Engineer: The target is an ABM domain-containing protein from unclassified Acidobacteriota: MIVVMNRITVTEGREQEFEETFKNRDRAVDEAPGFIEMKVLRPLEGRTYVVMTRWQTRAAFQEWTESQAFISAHRKQPQGLAEMRPTLEIYEVFTQ

The starting nanobody, numbered sequentially along its chain: QVQLQESGGGLVQAGGSLRLSCTTSGLTSRIHMLSWFRQAPGEEREFVGAIVIRSGATDYADSVKGRFTISRDNAKNTFYLQMNSLKTEDTAVYYCAAPDISFSAFFFEGGYWGQGTQVTVSS

A model of the two together, with the target as the first chain:
């Protein structure tokens, strides 16, 4: 089981526009094989949001990124919503 | 580092065909898709279609579906946009782009763009 975290520092003053994008998002990822969940986390301080997805396997995440549905979800070209290039982190779930 | 160059634009009559080329160099594992966009005068740039580089999966805007096709050459360094059944509303500057979206679900920052090629469809 893996967690993918995409850290996006949103441009000052465009936070509400960013949040509206996810409220109205294409939900194509919800149908992807091996997808478990998505959570979009608003920072309590600063402007760095986290788009977190959880997947059964790393292969399932990779197959999603290589699909037609992935292209469909990425047709939009927002401009200036991210202050800098987002950071992608991939974790394996470790439990006791 | 990543460089993109469009070619093949020109004047064509409505109903005609045109093939655009996007020659690429320096593609890295970070570059996930090759996309085509277009911009008509006074309008915002719009998505035309894209191909996932590794899998070859494609998708297109509804306005061009069935008329336009994206493909790649055997050497893997040139992408094509085949445009058939052209209409006057297809008149625009066409761009190829390599957005760095593998790190963001919908943000298009730091992406690479060609200079554009003009397509003019006359009635």
């Amino acid at each position: 089981m893996i967690v993918v975290m995409n850290r996006i520092t949103v441009t000052e003053g465009r936070e509400q526009e960013f949040e509206e994008t996810f409220k109205n998002r294409d939900r194509a990822v919800d149908e992807a094989p091996g997808f478990i969940e998505m959570k979009v986390l608003r920072p309590l301080e600063g402007r760095t949001y986290v788009v977190m997805t959880r997947w059964q396997t790393r292969a399932a995440f990779q197959e999603w990124t290589e699909s037609q549905a992935f292209i469909s979800a990425h047709r939009k070209q927002p401009q200036g919503l991210a202050e800098m290039r987002p950071t992608l982190e991939i974790y394996e779930v470790f439990t006791q | 580092q990543v460089q993109l160059q469009e070619s093949g634009g020109g004047l064509v009559q409505a109903g005609g065909s045109l093939r655009l080329s996007c020659t690429t160099s320096g593609l890295t594992s970070r570059i996930h898709m090759l996309s085509w966009f277009r911009q008509a005068p006074g309008e915002e740039r719009e998505f035309v279609g894209a191909i996932v580089i590794r899998s070859g999966a494609t998708d297109y805007a509804d306005s061009v579906k069935g008329r336009f096709t994206i493909s790649r050459d055997n050497a893997k360094n040139t992408f094509y946009l085949q445009m058939n059944s052209l209409k006057t509303e297809d008149t625009a500057v066409y761009y190829c782009a390599a957005p760095d979206i593998s790190f963001s679900a919908f943000f298009f920052e730091g992406g690479y763009w060609g200079q554009g090629t003009q397509v003019t469809v006359s009635s």

Analyst: All structures and binding outcomes here are computed, not measured.

Engineer: Indicate whether F106P raises, lowers or preserves predicted binding.

Analyst: Lowers it. In the binder's CDR3, F106 rests against target F22, while proline meets T21 instead. Binder A105 takes over the F22 contact, but a smaller side chain and a stiffer backbone probably make a poor trade.

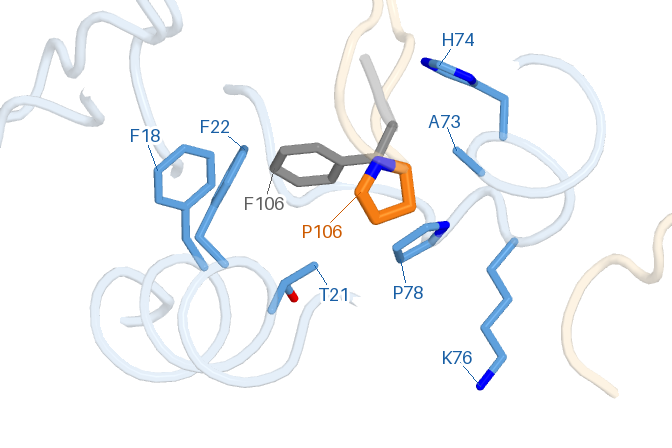
F106P near target T21 and F22, with the old side chain gray, the new one orange and target residues blue. Each close-up shows one of several predicted models, with close polar atoms joined by dashes; some don't hold up in repeat predictions, and the text doesn't count them.

Engineer: Does R54Y/D100G/S104I reduce predicted binding?

Analyst: Yes, it does, and the variant cannot be placed reliably. In the starting design, CDR2's R54 forms a salt bridge with target E66. In CDR3, S104 touches target P86 and D100 has no stable partner. Losing the charge pair may hurt, but no edit is isolated.

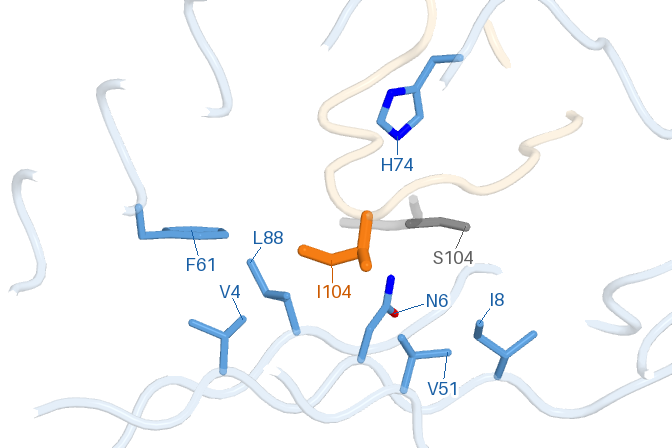
S104I overlaid on the earlier pose, near target N6, F61 and H74.

Engineer: After A50L/R54K/F103L, how well is this binder expected to bind?

Analyst: Probably far less well, with no trustworthy pose to explain why. Leucine might crowd target I71, where CDR2's small A50 sits. Lysine keeps the charge facing target E66, and F103L removes a ring lying against target R85.

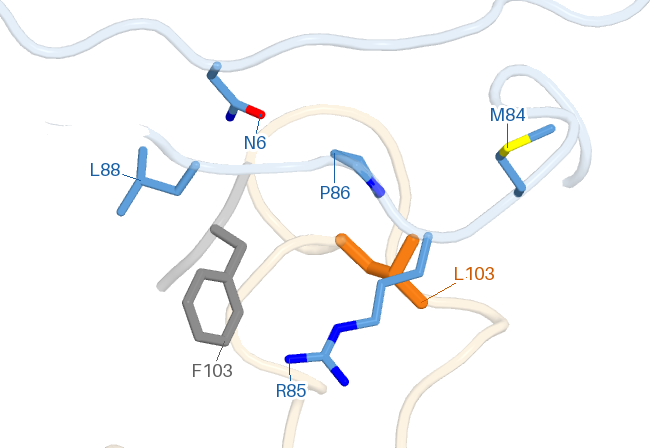
F103L overlaid on the earlier pose, near target N6, R85 and P86.

Engineer: What does I101L/F103W/F108G do to predicted binding?

Analyst: Raises it, making this the incumbent. Binder I101 only grazes target F70, whereas leucine nestles against F61, T65 and L88. Tryptophan gives up F103's backbone hydrogen bond to target N6 but spreads over A82, M84, R85 and P86. Glycine drops F108's contact with target Q77. The broader nonpolar burial plausibly outweighs the losses, though these CDR3 edits share the credit.

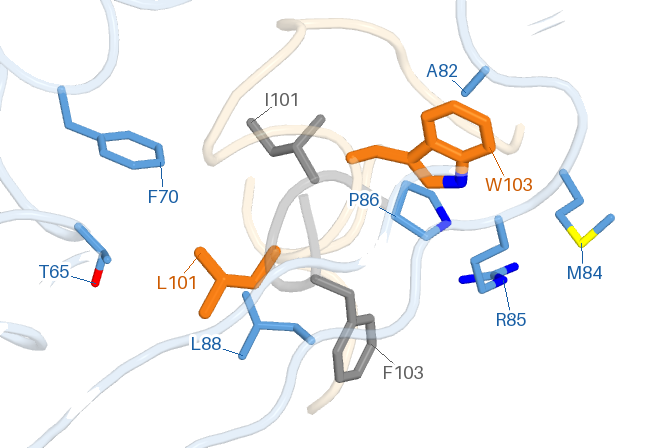
F103W and I101L near target T65, M84, P86 and L88, with the old binder overlaid on the new pose.

Engineer: Does S102A weaken predicted binding?

Analyst: Yes, greatly. Binder S102 hydrogen-bonds to the backbone of target P86, and through its own backbone to N6. Alanine merely touches N6 and L88. The pose shifts, and CDR2 loses contacts with target E66 and S67. The hydroxyl may help position CDR3 in this particular design.

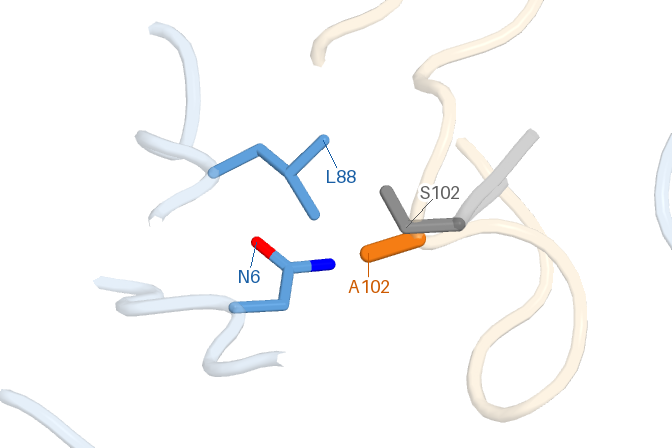
S102A near target N6 and L88, with the old binder overlaid on the new pose.

Engineer: How does the binder fare with R30Y/V52D/F106N?

Analyst: Probably far worse, and its placement is uncertain. CDR1's R30 sits near the like-charged target R85, and F106 only brushes the target here. V52D is a plausible culprit, since it would put a negative charge against target I71 and the acidic E66.

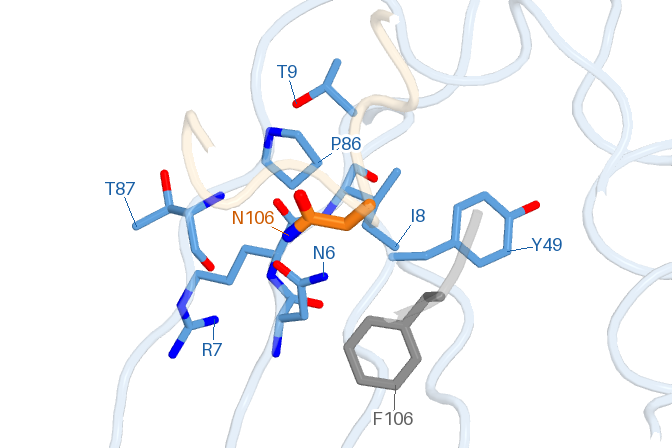
F106N overlaid on the earlier pose, near target N6, I8 and P86.

Engineer: Indicate which way D59S moves predicted binding.

Analyst: Sharply down. CDR2's D59 lies along target Q68, I71 and S72 and forms a salt bridge with R75. Serine keeps a hydrogen bond to Q68 and touches I71, but loses S72 and the bridge. As a lone edit, this suggests that the carboxylate anchors CDR2 to the helix.

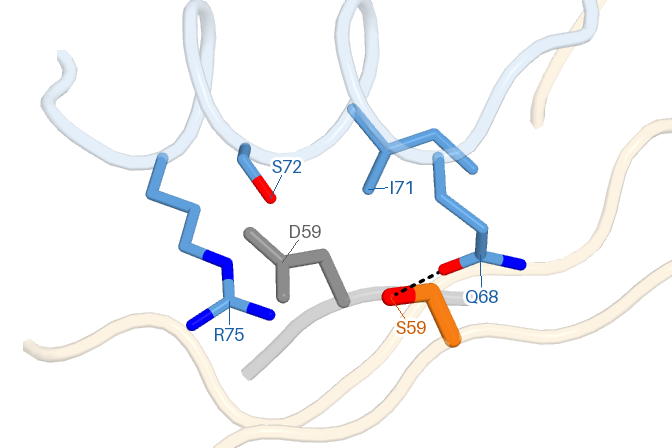
D59S beside target Q68, I71, S72 and R75.

Engineer: Does V52I reduce predicted binding?

Analyst: No, it increases it, and becomes the incumbent. Either CDR2 side chain touches target E66 and I71, so the extra carbon probably fills the same space more snugly. Elsewhere, binder H32 reaches target F70, and binder D62 gains a salt bridge with target K76.

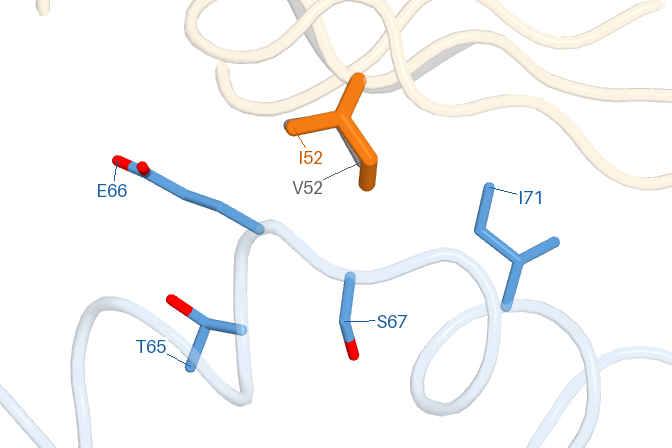
V52I beside target E66 and I71.

Engineer: After R30H/D59N/F106T, how well should it bind?

Analyst: Probably much less well, in a shifted pose. Histidine eases the charge repulsion with target R85, but asparagine reduces the R75 salt bridge to a hydrogen bond. Threonine trades F106's contacts with target I8, Q77, A82 and P86 for F22 and a hydrogen bond to N6. Losing the charge at binder 59 echoes D59S, though the ring may matter too.

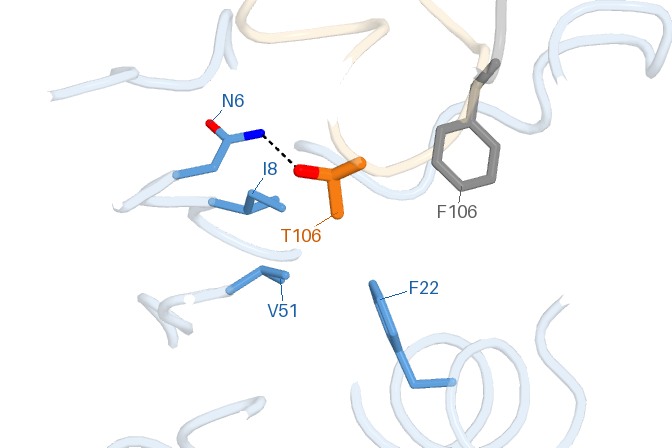
F106T near target N6, I8 and F22, with the old binder overlaid on the new pose.

Engineer: Is predicted binding raised, lowered or preserved by R30Q/S102T/F106M?

Analyst: Lowered. Glutamine removes the like charge near target R85 without finding a partner. Threonine touches target P86 but lacks S102's hydrogen bond to R85, and methionine keeps only I8 among F106's target partners. The thinner CDR3 contact is a likely cause.

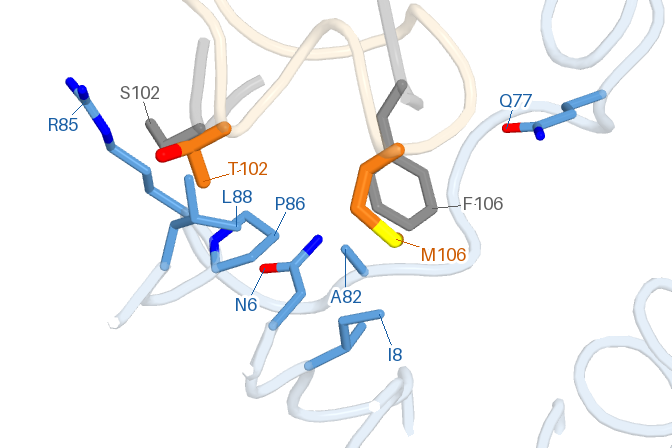
F106M and S102T near target I8, R85 and P86.

Engineer: Does D100E/W103Q/F107L cost any predicted binding?

Analyst: Yes, a great deal. Glutamate preserves the salt bridge with target R85, and leucine stays on target H74, exchanging R75 for Q77. Glutamine abandons W103's place on target M84, R85 and P86 for V4, T53 and F61 as the pose changes. The broad ring may be what holds the loop there.

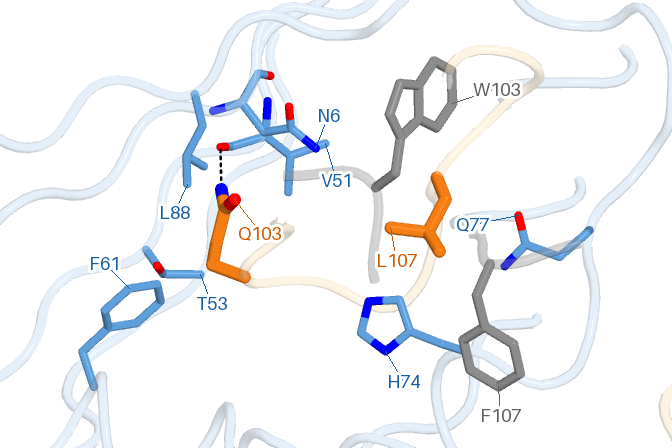
W103Q and F107L near target T53, F61, H74 and Q77, with the old binder overlaid on the new pose.

Engineer: How well is it expected to bind after A50V/S55K/E109L?

Analyst: Probably far less well, and the pose moves. In CDR2, valine all but loses A50's contact with target I71, while lysine replaces S55's hydrogen bond to the E66 backbone with salt bridges to target E63 and E66. In CDR3, leucine touches target P86 but cannot make E109's hydrogen bonds to the G80 and L81 backbone. The new charge pairs apparently fail to compensate.

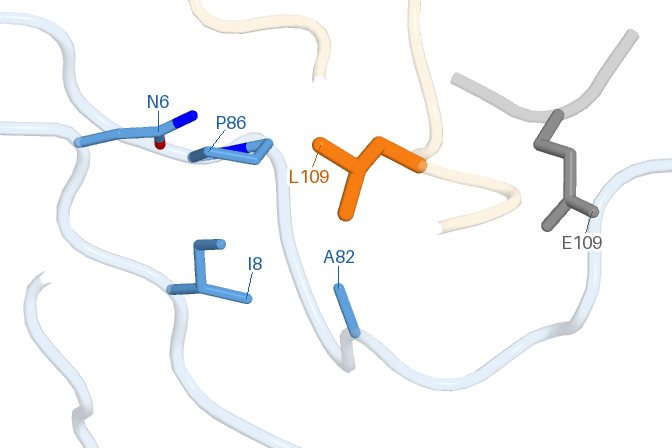
E109L near target A82 and P86, with the old binder overlaid on the new pose.

Engineer: Indicate the predicted effect of I53V/A105L/Y112R on binding.

Analyst: It raises it, giving a new incumbent. Binder positions 53 and 112 have no lasting target contact before or after. A105 touches target H74, whereas leucine reaches F61, F70 and L88. Filling that hydrophobic patch is the likeliest explanation, although the edit is not isolated. Binder D62's salt bridges to target R75 and K76 disappear, so they seem dispensable.

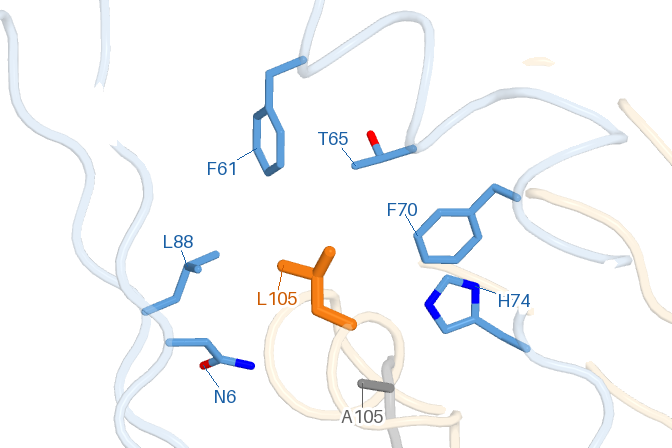
A105L among target F61, F70, H74 and L88.

Engineer: Does W103T/L105F/F107M reduce predicted binding?

Analyst: Yes, severely. Threonine retains only R85 among W103's target partners. Phenylalanine at 105 leaves the hydrophobic patch for target H74, perhaps being too bulky. Methionine loses F107's hold on target T21 and F22 and just skims Q77. Each edit gives up nonpolar contact, so any could be responsible.

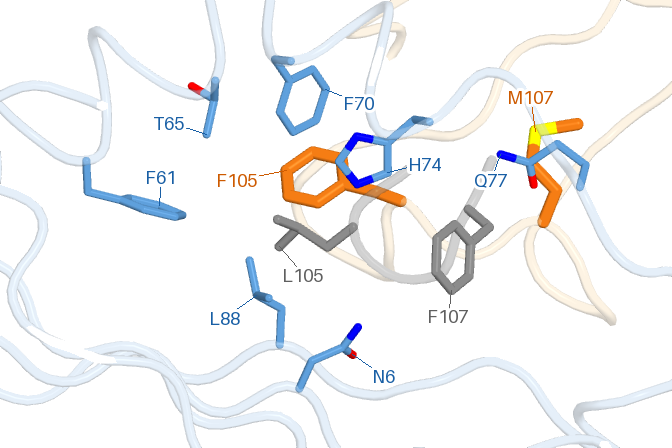
L105F and F107M near target F61, F70, H74 and Q77.

Engineer: After R30S/S102A/R112Y, how well should it bind?

Analyst: Probably about as well as before, and the incumbent stays. Serine removes the like charge near target R85, and position 112 remains free of stable contacts. Alanine loses the hydrogen bond to target P86, yet still touches it and keeps the backbone bond to N6. The hydroxyl's value therefore seems to depend on context; perhaps L105 now steadies the loop.

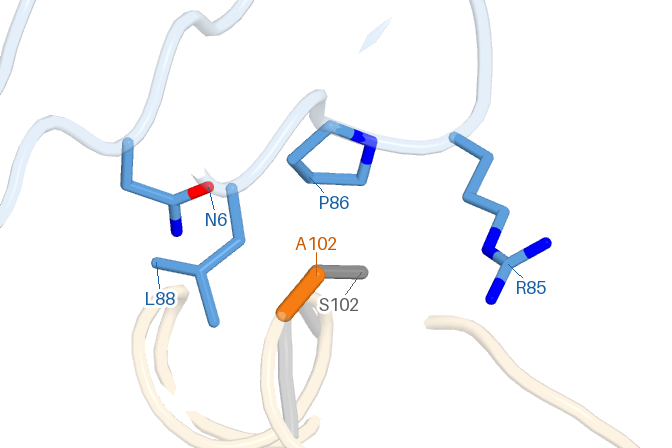
S102A beside target N6 and P86.

Engineer: Which way does T58D/S102P/E109R take predicted binding?

Analyst: Steeply down, with a shifted pose. CDR2's position 58 keeps its backbone bond to target Q68. Proline, which has no backbone NH, loses S102's bonds to target N6 and P86, and neighbouring L101 leaves target T65 and L88. Arginine gives up E109's contact with target Q79 for glancing ones nearby. A distorted CDR3 is a plausible cause.

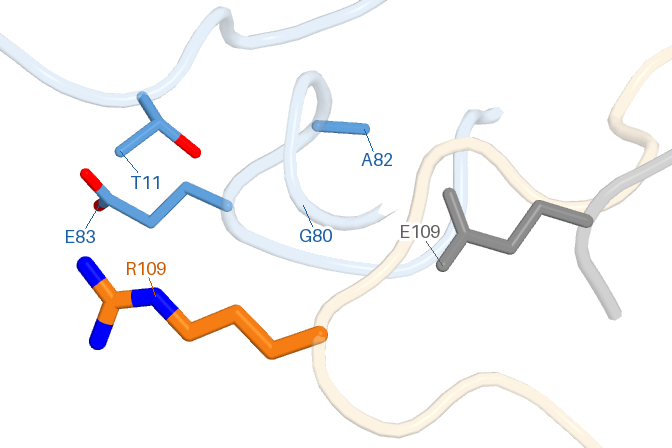
E109R near target G80, A82 and E83, with the old binder overlaid on the new pose.

Engineer: Does T58H/S102Y/W103Y weaken predicted binding?

Analyst: Yes, considerably. The backbone bond to target Q68 again survives. Tyrosine at 102 loses the bonds to target N6 and P86 and leans on L88, possibly displacing binder L101, which loses that contact. Tyrosine at 103 covers target R85 and P86 but misses A82 and M84.

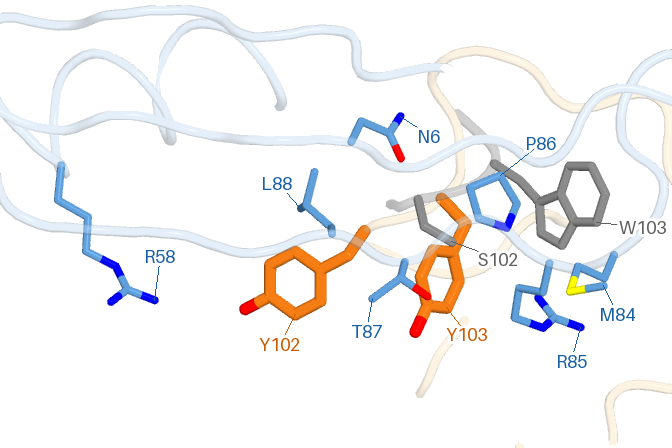
W103Y and S102Y near target N6, R85, P86 and L88.

Engineer: How does the binder fare after R54S/A57P/D59L?

Analyst: Probably less well, so these CDR2 edits are dropped. Serine replaces the salt bridge to target E66 with a hydrogen bond, and proline touches target Q68 where alanine meets S67. Leucine still lies along target Q68, I71 and S72 but loses the R75 bridge, and binder Y60's backbone bond to R75 goes too. The lost charge pairs probably matter most.

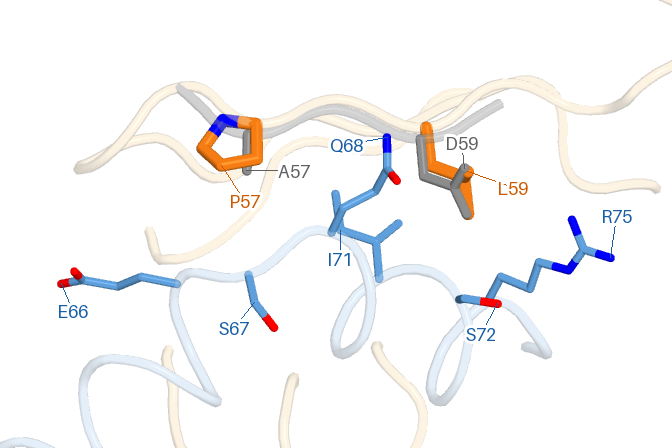
D59L and A57P beside target S67, Q68, I71 and R75.

Engineer: Which design comes out best overall?

Analyst: The incumbent carrying V52I/I53V/I101L/F103W/A105L/F108G/Y112R, which has a confidently modelled interface and is predicted to bind far better than the start: QVQLQESGGGLVQAGGSLRLSCTTSGLTSRIHMLSWFRQAPGEEREFVGAIIVRSGATDYADSVKGRFTISRDNAKNTFYLQMNSLKTEDTAVYYCAAPDLSWSLFFGEGGRWGQGTQVTVSS

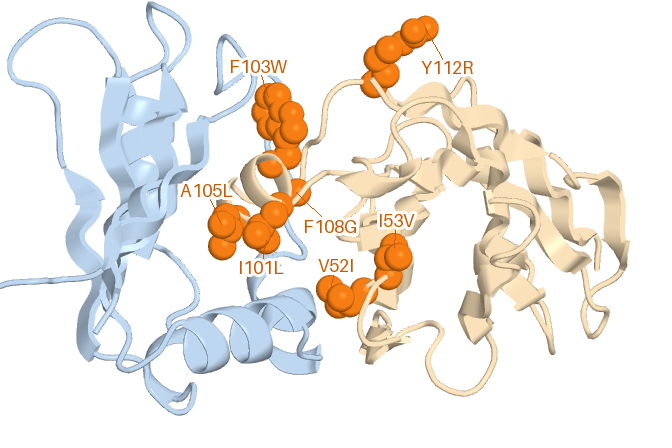
The final complex, with the target pale blue, the binder pale orange and side chains differing from the start as orange spheres.

Engineer: What does this target want from a binder?

Analyst: The predictions favor a hydrophobic CDR3. Leucines at binder 101 and 105 share the patch around target F61 and L88, W103 covers target A82 and M84 through P86, and F106 and F107 meet the region around target F22. Position 102 suits a small residue that keeps the backbone bond to target N6.

In CDR2, they favor isoleucine at 52 against target I71, with R54 paired to target E66 and D59 to target R75. The evidence is cleanest for 52 and 59, where edits stand alone; most other preferences are inferred from combinations. Binder positions 30 and 112 look tolerant.

The predictions argue against neutralizing D59, placing charge at 52, putting proline or bulk at 102, enlarging 50 or L105, and replacing the rings of W103, F106 and F107.